The target is the preprotein translocase subunit SecB from Parasutterella.

Target sequence: MRILKEDPLVITSLSFNINPTFTNFDGVEGRSLISFPVTTKFREDGKQLVVEGTLMVRGVSSDDKEIYSASCTGRAAFWFMEPLTEKEKAEDFVYGNFIKPVYHMLSFYLQHNILSSGLVTSFPIVEPPFRA

Starting minibinder: HDEYEVNKYAYSPGGYGEYEERVTSFSLRRVRRRYPGSRRSGREAAIEFLRELISNARELIRELRRKGRYEFARQFEQLLRQLEAYLKFYEELN

The predicted pose of the binder on its target:
Amino acid sequence: MRILKEDPLVITSLSFNINPTFTNFDGVEGRSLISFPVTTKFREDGKQLVVEGTLMVRGVSSDDKEIYSASCTGRAAFWFMEPLTEKEKAEDFVYGNFIKPVYHMLSFYLQHNILSSGLVTSFPIVEPPFRA
Amino acid sequence: HDEYEVNKYAYSPGGYGEYEERVTSFSLRRVRRRYPGSRRSGREAAIEFLRELISNARELIRELRRKGRYEFARQFEQLLRQLEAYLKFYEELN
Repeated sequence: MRILKEDPLVITSLSFNINPTFTNFDGVEGRSLISFPVTTKFREDGKQLVVEGTLMVRGVSSDDKEIYSASCTGRAAFWFMEPLTEKEKAEDFVYGNFIKPVYHMLSFYLQHNILSSGLVTSFPIVEPPFRA
Repeated sequence: HDEYEVNKYAYSPGGYGEYEERVTSFSLRRVRRRYPGSRRSGREAAIEFLRELISNARELIRELRRKGRYEFARQFEQLLRQLEAYLKFYEELN
């Protein structure tokens, strides 16, 4: 795989909501629920790949009450010197080379925005995705 | 656990050709640990959080550069600078 061009990731949507009934996060226990739906679009000539993903994170208390929710949608386009082979279109190759970098970028944008809201401290918010 | 489906349709966002679309969804669950908090603990927690995030960003940038992914690395470097500014802000609070 030889990349001709990478566009910067474009953020197309960003949201963050704090449950207003949580005025003190001191000692709050809970969990983060992460979802990352991704659409990949392969141009017919094999020379372009578009990745669009939405990283969604919910923080919930032990009682399953929402503490916060956040989402970030981004899109990245990649152009190649030669058409992608069938091996380069395989799920594992696409995941490691294109989806995972997009996930990391979106996760840093979300963490930056959550930090700006003052809700930094009580949770690790995002970890890198894994293949099970 | 990975969760996904594969779809195909015709689409031409750049004015050229048709596209094959693939939809994938990943779901992760994490159990979070808590620390006792106060105004000082909030500052200290923010500093620890930022230091870890900055360390992870630096490692990722190095890997992207090693693999020749220079435009993504450059974009991450911009984010890294913003995180470093936030860390400095929290470190200087009293």

Every structure and binding outcome here is predicted by computation, and none is measured.

What does R30W+R69M+E71I+Y86L do to the starting binder? Its Arg30 lies against the target's Pro124, Arg69 forms a salt bridge with Glu6, Glu71 touches that same glutamate, and Tyr86 meets His112, Leu115 and Ser116. The mutant is expected to be a stronger binder and becomes the running best. Met69 nestles among the target's Ile3, Phe78 and Phe98, Ile71 reaches Pro8, Leu86 keeps Leu115, and Trp30 makes little contact. Covering a nonpolar patch probably outweighs the lost salt bridge, though no edit is isolated.

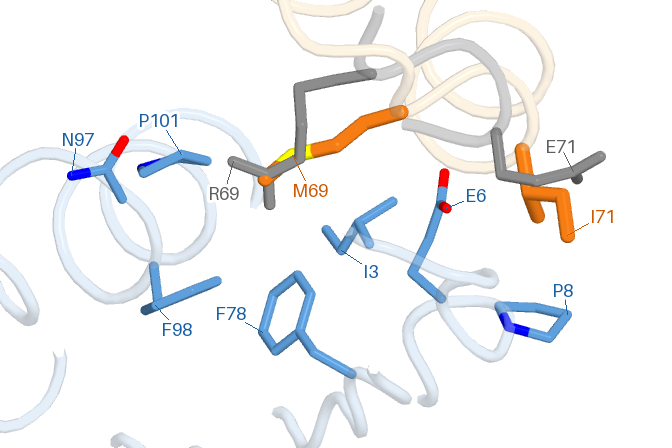
R69M and E71I near the target's Glu6, Pro8, Phe78 and Phe98, with old side chains gray, new ones orange and target residues blue. The close-ups each come from a single predicted structure, whose polar contacts are dashed; the discussion ignores those that don't recur across predictions.

How does D2F+Y4M+W30M+M69N compare? The binder's Asp2 has no steady partner, Tyr4 touches the target's Pro129, Trp30 grazes Arg31, and Met69 occupies the Phe78 patch. The modelled interaction gets weaker, so the running best stays. Met30 gains the target's Leu33, but Met4 loses Pro129 and Asn69 only skims the patch. A short polar amide likely suits those greasy side chains poorly.

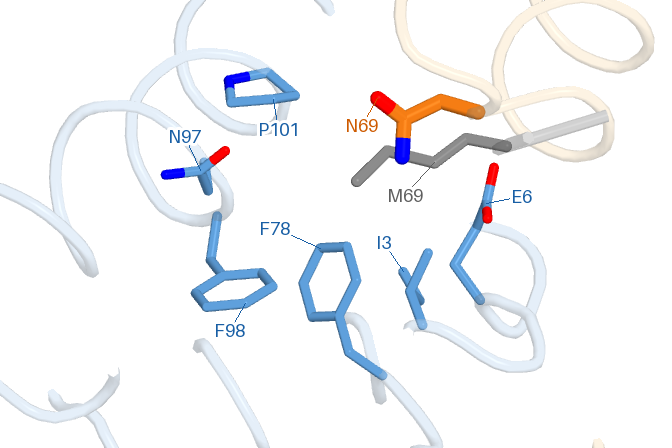
M69N beside the target's Ile3, Phe78 and Phe98.

What about L28I+R32A+F49E+Y90H? The binder's Leu28 pairs backbones with the target's Ile34, Phe49 rests on Gln111 and Leu115, and Arg32 and Tyr90 make only glancing contact. Predicted binding is about the same, and the edits are set aside. The binder's strand slides along its partner, Ile28 now pairing with the target's Phe36, while Glu49 hydrogen-bonds to Gln111. Backbone pairing may be able to settle in more than one register.

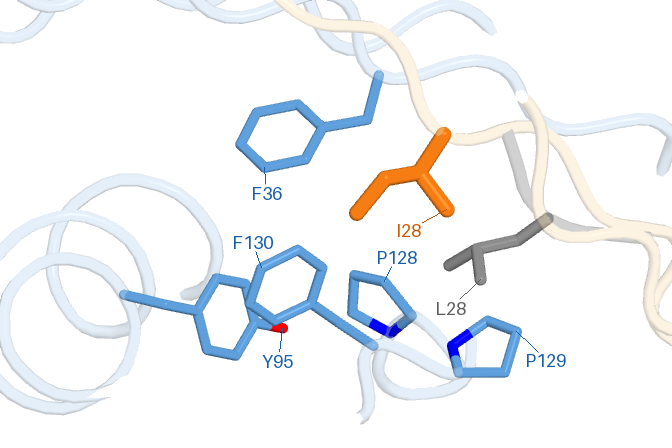
L28I near the target's Phe36, Pro128 and Phe130, with the earlier binder overlaid on the new pose.

Does E18T+S41A+F49L+L83S matter? The binder's Glu18 pairs with the backbone of the target's Glu44, Ser41 is free, Phe49 covers Gln111 and Leu115, and Leu83 lies on Phe108 and His112. The modelled interaction holds level, leaving the running best in place. The binder shifts, Thr18 loses its partner and Leu49 makes only light contact. Ser83 hydrogen-bonds to the target's His112, perhaps offsetting some lost packing.

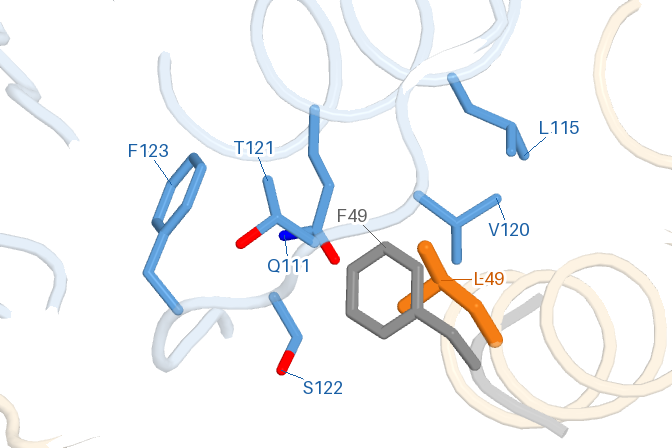
F49L beside the target's Gln111, Leu115 and Val120.

Where does F26W+S27N+L53Y+Q82V lead? The binder's Phe26 sits against the target's Phe36 and Tyr95, Ser27 brushes Ser35, Leu53 touches Phe108 and Gln111, and Gln82 meets His112. A weaker binder is expected, and the mutant is dropped. Trp26 reaches the target's Val38 and Ile99 and Tyr53 hydrogen-bonds to Ser107, but Asn27 and Val82 contribute little. The pose moves and several strand contacts vanish, possibly to accommodate the larger rings.

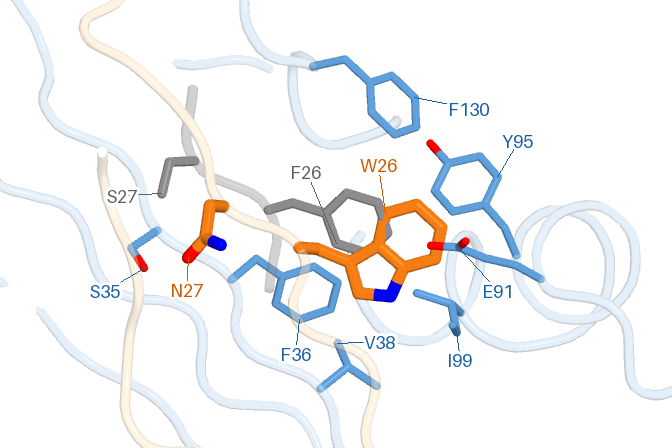
F26W and S27N near the target's Ser35, Phe36, Val38 and Tyr95.

What follows from Y9R+R29L+G68S+L79F? The binder's Tyr9, Arg29 and Gly68 only skim the target, whereas Leu79 presses on its Phe108, Tyr109 and His112. Predicted strength hardly changes, and nothing is carried forward. Phe79 keeps the same partners, Ser68 stays peripheral, and Arg9 and Leu29 find no steady contact. The helix surface opposite position 79 seems to accept either nonpolar shape.

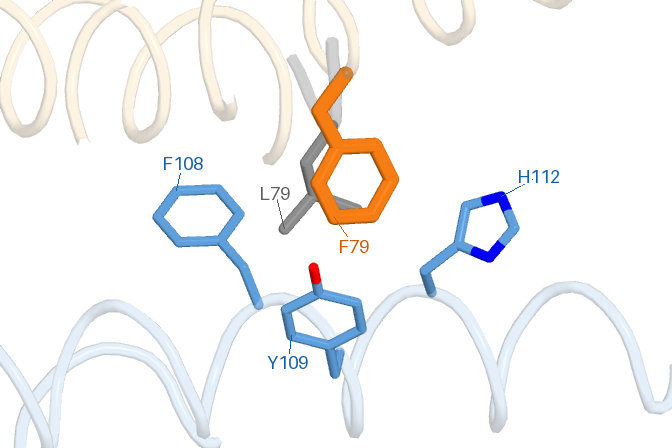
L79F against the target's Phe108, Tyr109 and His112.

How does F26Q+R34Y+Q75M+L83Y fare? The binder's Phe26 contacts the target's Phe36 and Tyr95, Arg34 touches Gly27, Gln75 hydrogen-bonds to the Leu9 backbone, and Leu83 meets Phe108 and His112. The modelled interaction weakens, so these edits are discarded. The binder adopts a different pose, with Gln26 detached and Tyr34 making slight contact. Tyr83 keeps its partners, but Met75 cannot form the hydrogen bond. Losing an aromatic anchor and a polar one together is a plausible cause.

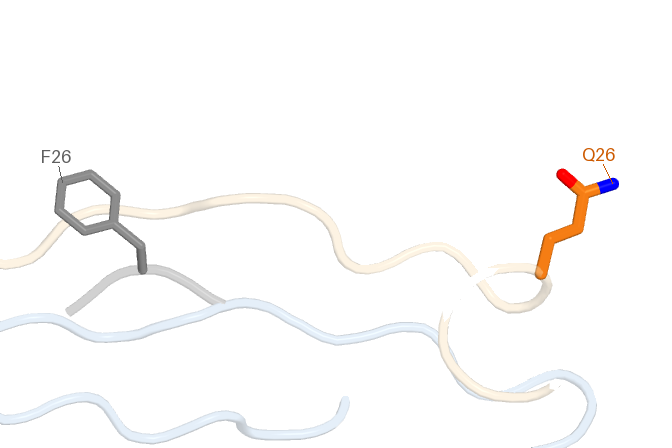
F26Q, with the earlier binder overlaid on the new pose and no target residue near enough to draw.

What comes of G14S+P36A+A57G? The binder's Gly14 and Pro36 are loop residues without steady partners, and Ala57 touches the target's Phe108. Expected binding stays much as it was, as does the running best. Ser14 remains free, Ala36 grazes the target's Gly27, and Gly57 loosens its contact with Phe108. These positions probably carry little of the load.

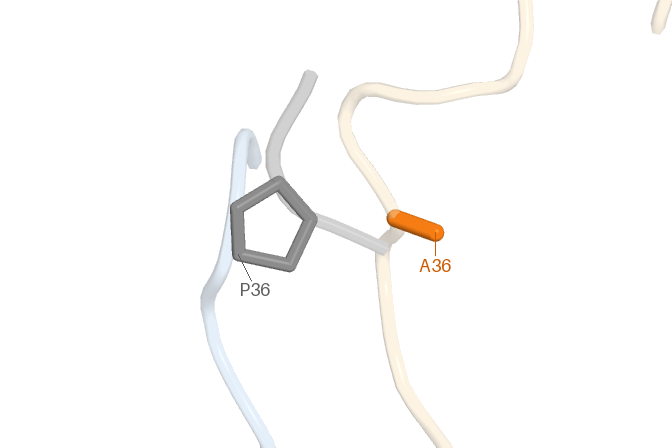
P36A, with the earlier binder overlaid on the new pose and no target residue within drawing range.

Would V6P+Y9Q+Y35W+Q82E change anything? The binder's Val6 is free, Tyr9 and Tyr35 brush the target's Glu91 and Glu29 respectively, and Gln82 lies on His112. The prediction is essentially unchanged, and the mutant is not kept. Pro6 and Gln9 have no steady partners, while Trp35 settles on the target's Ile67, Tyr68 and Thr121 and Glu82 hydrogen-bonds to His112. Lost contacts with the target's Pro37 and Pro129 may cancel those gains.

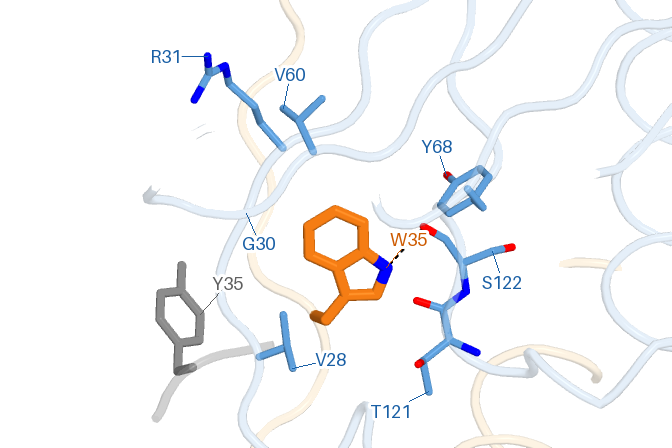
Y35W near the target's Tyr68 and Thr121, with the earlier binder overlaid on the new pose.

What happens with S27E+F49Q+F72L+Q82K? The binder's Ser27 skims the target's Ser35, Phe49 covers Gln111 and Leu115, Phe72 sits among Leu9, Phe78 and Met105, and Gln82 touches His112. The modelled interaction gets stronger, making this the running best. Gln49 hydrogen-bonds to the target's Gln111 while retaining Leu115, and Leu72 fills the same hollow and adds Pro8. Glu27 and Lys82 change little at the interface. The amide pairing and leucine's fit may both help, but their shares cannot be separated.

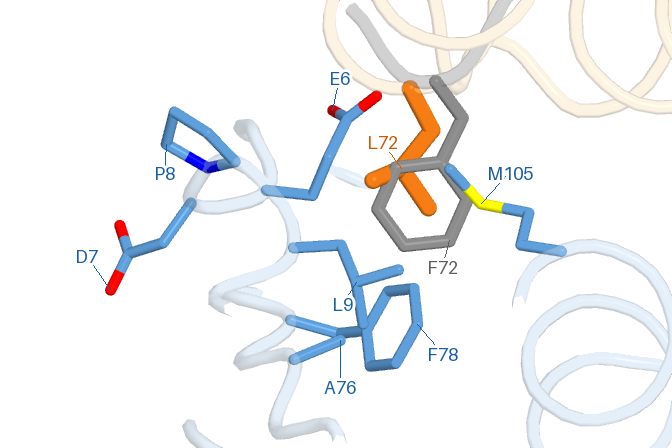
F72L among the target's Pro8, Leu9, Phe78 and Met105.

What is the effect of E21V+L53W+Q75A+L83W? The binder's Glu21 touches the target's Lys41, Leu53 meets Phe108 and Gln111, Gln75 bonds to the Leu9 backbone, and Leu83 rests on His112. This mutant is expected to bind more weakly and is left behind. Both tryptophans make hydrogen bonds, to the target's Gln111 and His112, but the pose shifts, Val21 leaves Lys41 and Ala75 loses Leu9. Added bulk apparently cannot replace those anchors, and may itself displace the helices.

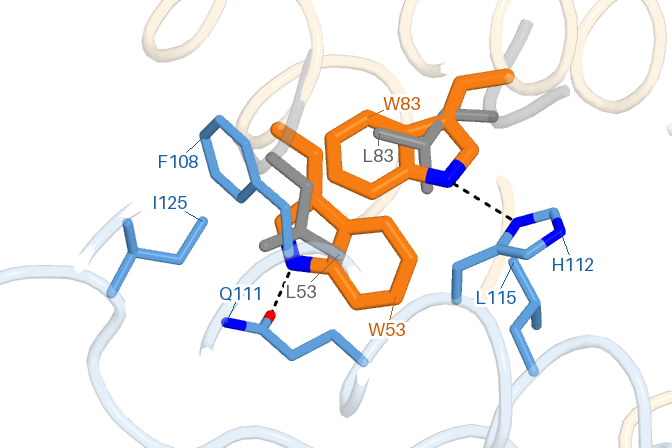
L53W and L83W along the target's Phe108, Gln111 and His112.

How about R22H+F26W+G42R+L79M? The binder's Arg22 contacts the target's Phe42 and Lys89, Phe26 now only grazes Phe36 and Ile99, Gly42 skims Val120, and Leu79 lies on Phe108, Tyr109 and His112. Modelled binding comes out similar, so the running best stands. His22 keeps the target's Phe42, Trp26 packs broadly around Tyr95, Arg42 forms a salt bridge with Asp26, and Met79 gives up Phe108. The contacts do not explain the tie, but tryptophan at 26 can be tolerated, so it need not have caused the earlier predicted loss.

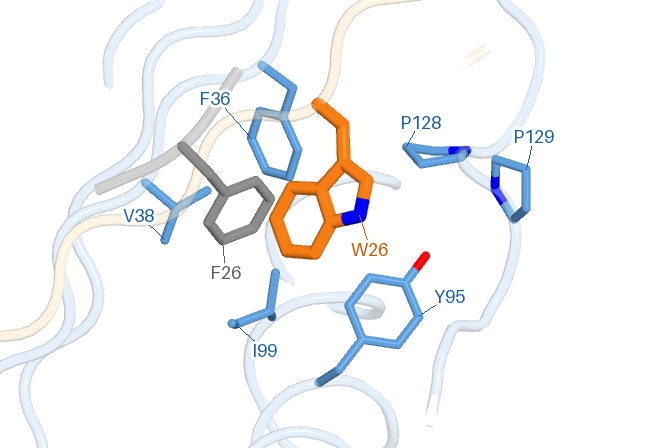
F26W among the target's Phe36, Val38, Tyr95 and Ile99, with the earlier binder overlaid on the new pose.

Does L53M+N56D+K67R make a difference? The binder's Leu53 and Asn56 both touch the target's Phe108, and Lys67 hydrogen-bonds to Gly96 and Asn97. No real change in affinity is predicted, and the edits are not retained. Each replacement keeps its predecessor's partners, likely because it is similar in size or offers similar bonding groups.

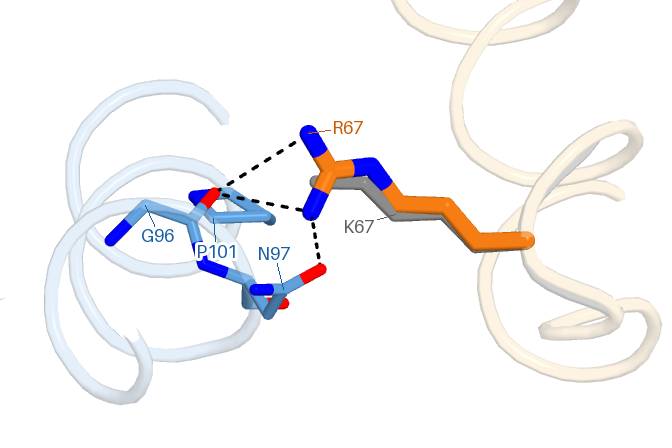
K67R beside the target's Gly96 and Asn97.

What does L53Q+L60I+L79M bring? The binder's Leu53 meets the target's Phe108 and Gln111, Leu60 touches His104, and Leu79 spans Phe108, Tyr109 and His112. A stronger binder is expected, and it takes over as the running best. Gln53 keeps its partners, Ile60 adds the target's Phe108, and Met79 trades His112 for Met105. The binder's Phe76 also gains the target's Pro101 and His104. Snugger packing along this target helix is the likely reason, though L79M brought no predicted gain in its earlier combination.

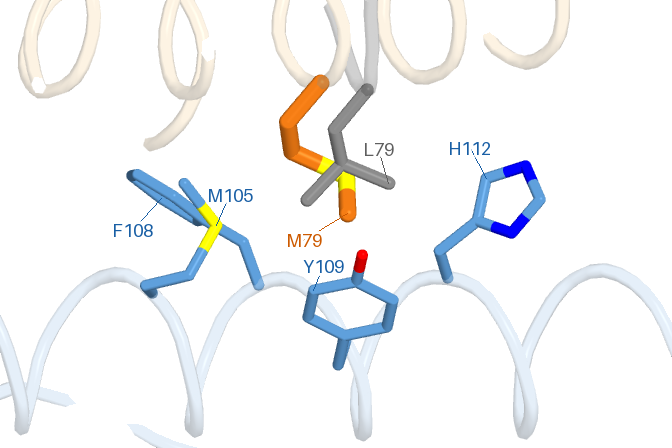
L79M near the target's Met105, Phe108 and Tyr109.

What would F26L+R34Y+I60S+M69I do? The binder's Phe26 rests on the target's Val38, Tyr95 and Ile99, Arg34 grazes Gly30, Ile60 covers His104 and Phe108, and Met69 fills the Phe78 patch. The modelled interaction gets weaker, and the running best is retained. Ile69 preserves its contacts and Tyr34 finds the target's Val28, but Leu26 slips along the strand to Phe130 and Ser60 loses Phe108. Reduced nonpolar cover at 26 and 60 is the likelier cost.

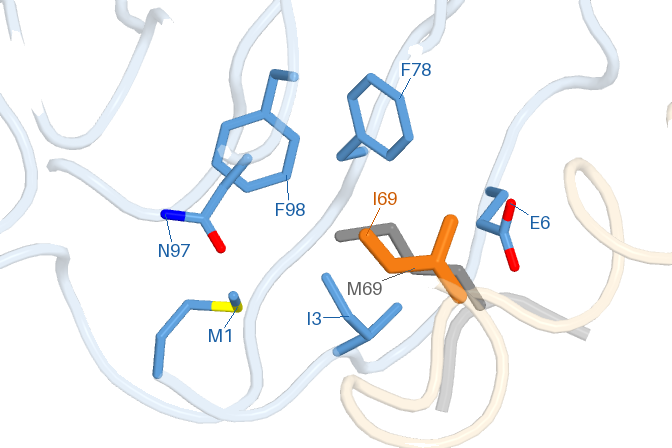
M69I beside the target's Ile3, Phe78 and Phe98.

How does R34W+M69N+L86Q turn out? The binder's Arg34 skims the target's Gly30, Met69 lies on Ile3, Phe78 and Phe98, and Leu86 touches His112 and Leu115. The mutant is expected to be a much weaker binder and is abandoned. Trp34 reaches the target's Phe123, but Asn69 again loosens its hold on the patch, and Gln86 swaps Leu115 for hydrogen bonds to His112 and Ser116. Those bonds probably cannot repay the loss of two nonpolar contact sites.

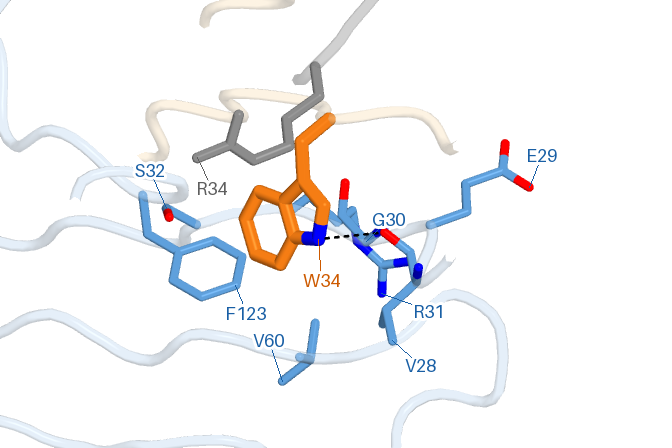
R34W near the target's Gly30 and Phe123.

What results from E21K+V23E+I60T+L72A? The binder's Glu21 forms a salt bridge with the target's Lys41, which Val23 also touches, while Ile60 covers His104 and Phe108 and Leu72 meets Leu9 and Phe78. Predicted binding falls sharply, so none of this is kept. Lys21 brings a like charge to the target's Lys41, Glu23 moves to Thr39, Thr60 only brushes His104, and Ala72 holds just a backbone bond to Glu6. The broken charge pair and underfilled nonpolar sites may all contribute.

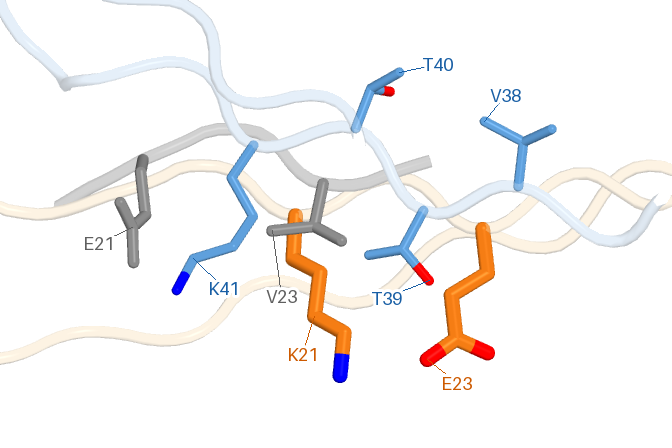
E21K and V23E near the target's Thr39 and Lys41, with the earlier binder overlaid on the new pose.

What about R32K+R40G+L72I+L86F? The binder's Arg32 pairs backbones with the target's Ser32 and touches Pro124 and Val126, Arg40 grazes Asp26, Leu72 meets Leu9 and Phe78, and Leu86 lies on His112 and Leu115. The modelled interaction is weaker, and the running best remains. Lys32 loses its strand pairing, and Ile72 leaves the target's Leu9 and Phe78 for Pro8 and Met105. Gly40 stays marginal, and Phe86 adds Ser116. The frayed strand and isoleucine's different branching are plausible causes.

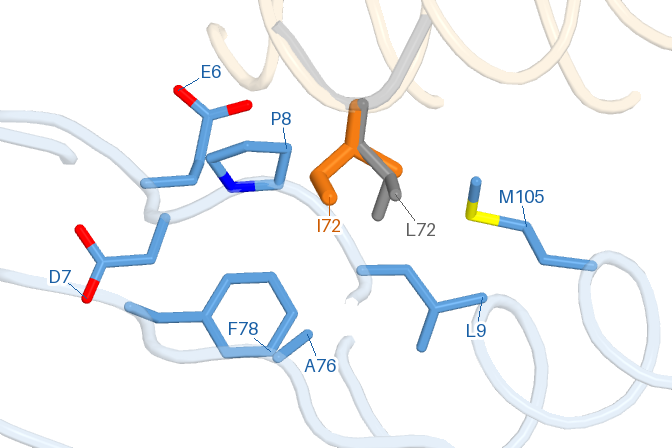
L72I near the target's Pro8, Leu9, Phe78 and Met105.

The overall best design combines R30W+R69M+E71I+Y86L, S27E+F49Q+F72L+Q82K and L53Q+L60I+L79M. It is expected to be a far stronger binder than the start, and its interface is predicted with confidence.

Final sequence: HDEYEVNKYAYSPGGYGEYEERVTSFELRWVRRRYPGSRRSGREAAIEQLREQISNAREIIRELRRKGMYILARQFEQMLRKLEALLKFYEELN

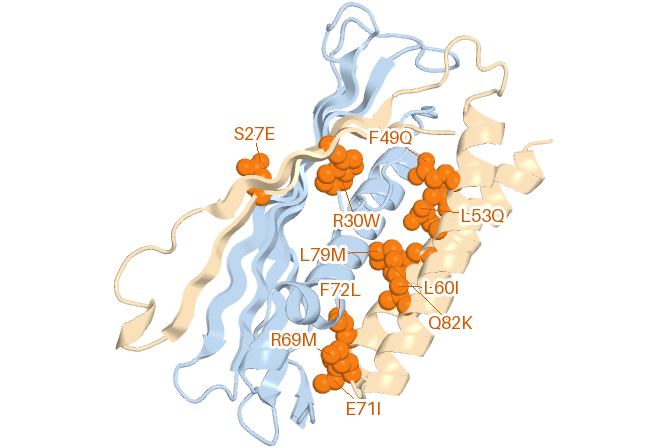
The whole final complex, with the target pale blue, the binder pale orange and side chains that differ from the start as orange spheres.

The predictions favor a binder that pairs a strand with the target's backbone from Ser32 to Glu44 and lays two helices against the target's helix around Phe108. On the binder's strand, they favor an aromatic residue at 26 facing the target's Tyr95 and Ile99, glutamate at 21 opposite Lys41, and arginine at 32. In the final model, the binder's Trp30 also covers the target's Ile34, Phe36 and Tyr103.

Elsewhere on the binder, the preferred side chains are mostly medium-sized and nonpolar: Met69 and Leu72 at the target's Phe78 patch, Ile60 and Met79 around Phe108, and Leu86 on Leu115, with the larger Phe76 over His104 and Met105. Glutamine suits binder positions 49 and 75, where it bonds to the target's Gln111 and Leu9 backbone.

Because edits come in groups, individual preferences remain inferences. With that caution, the predictions argue against small or polar residues at binder positions 60, 69 and 72, glutamine at 26 or 86, large rings at 34, 53 or 83, and a positive charge facing the target's Lys41.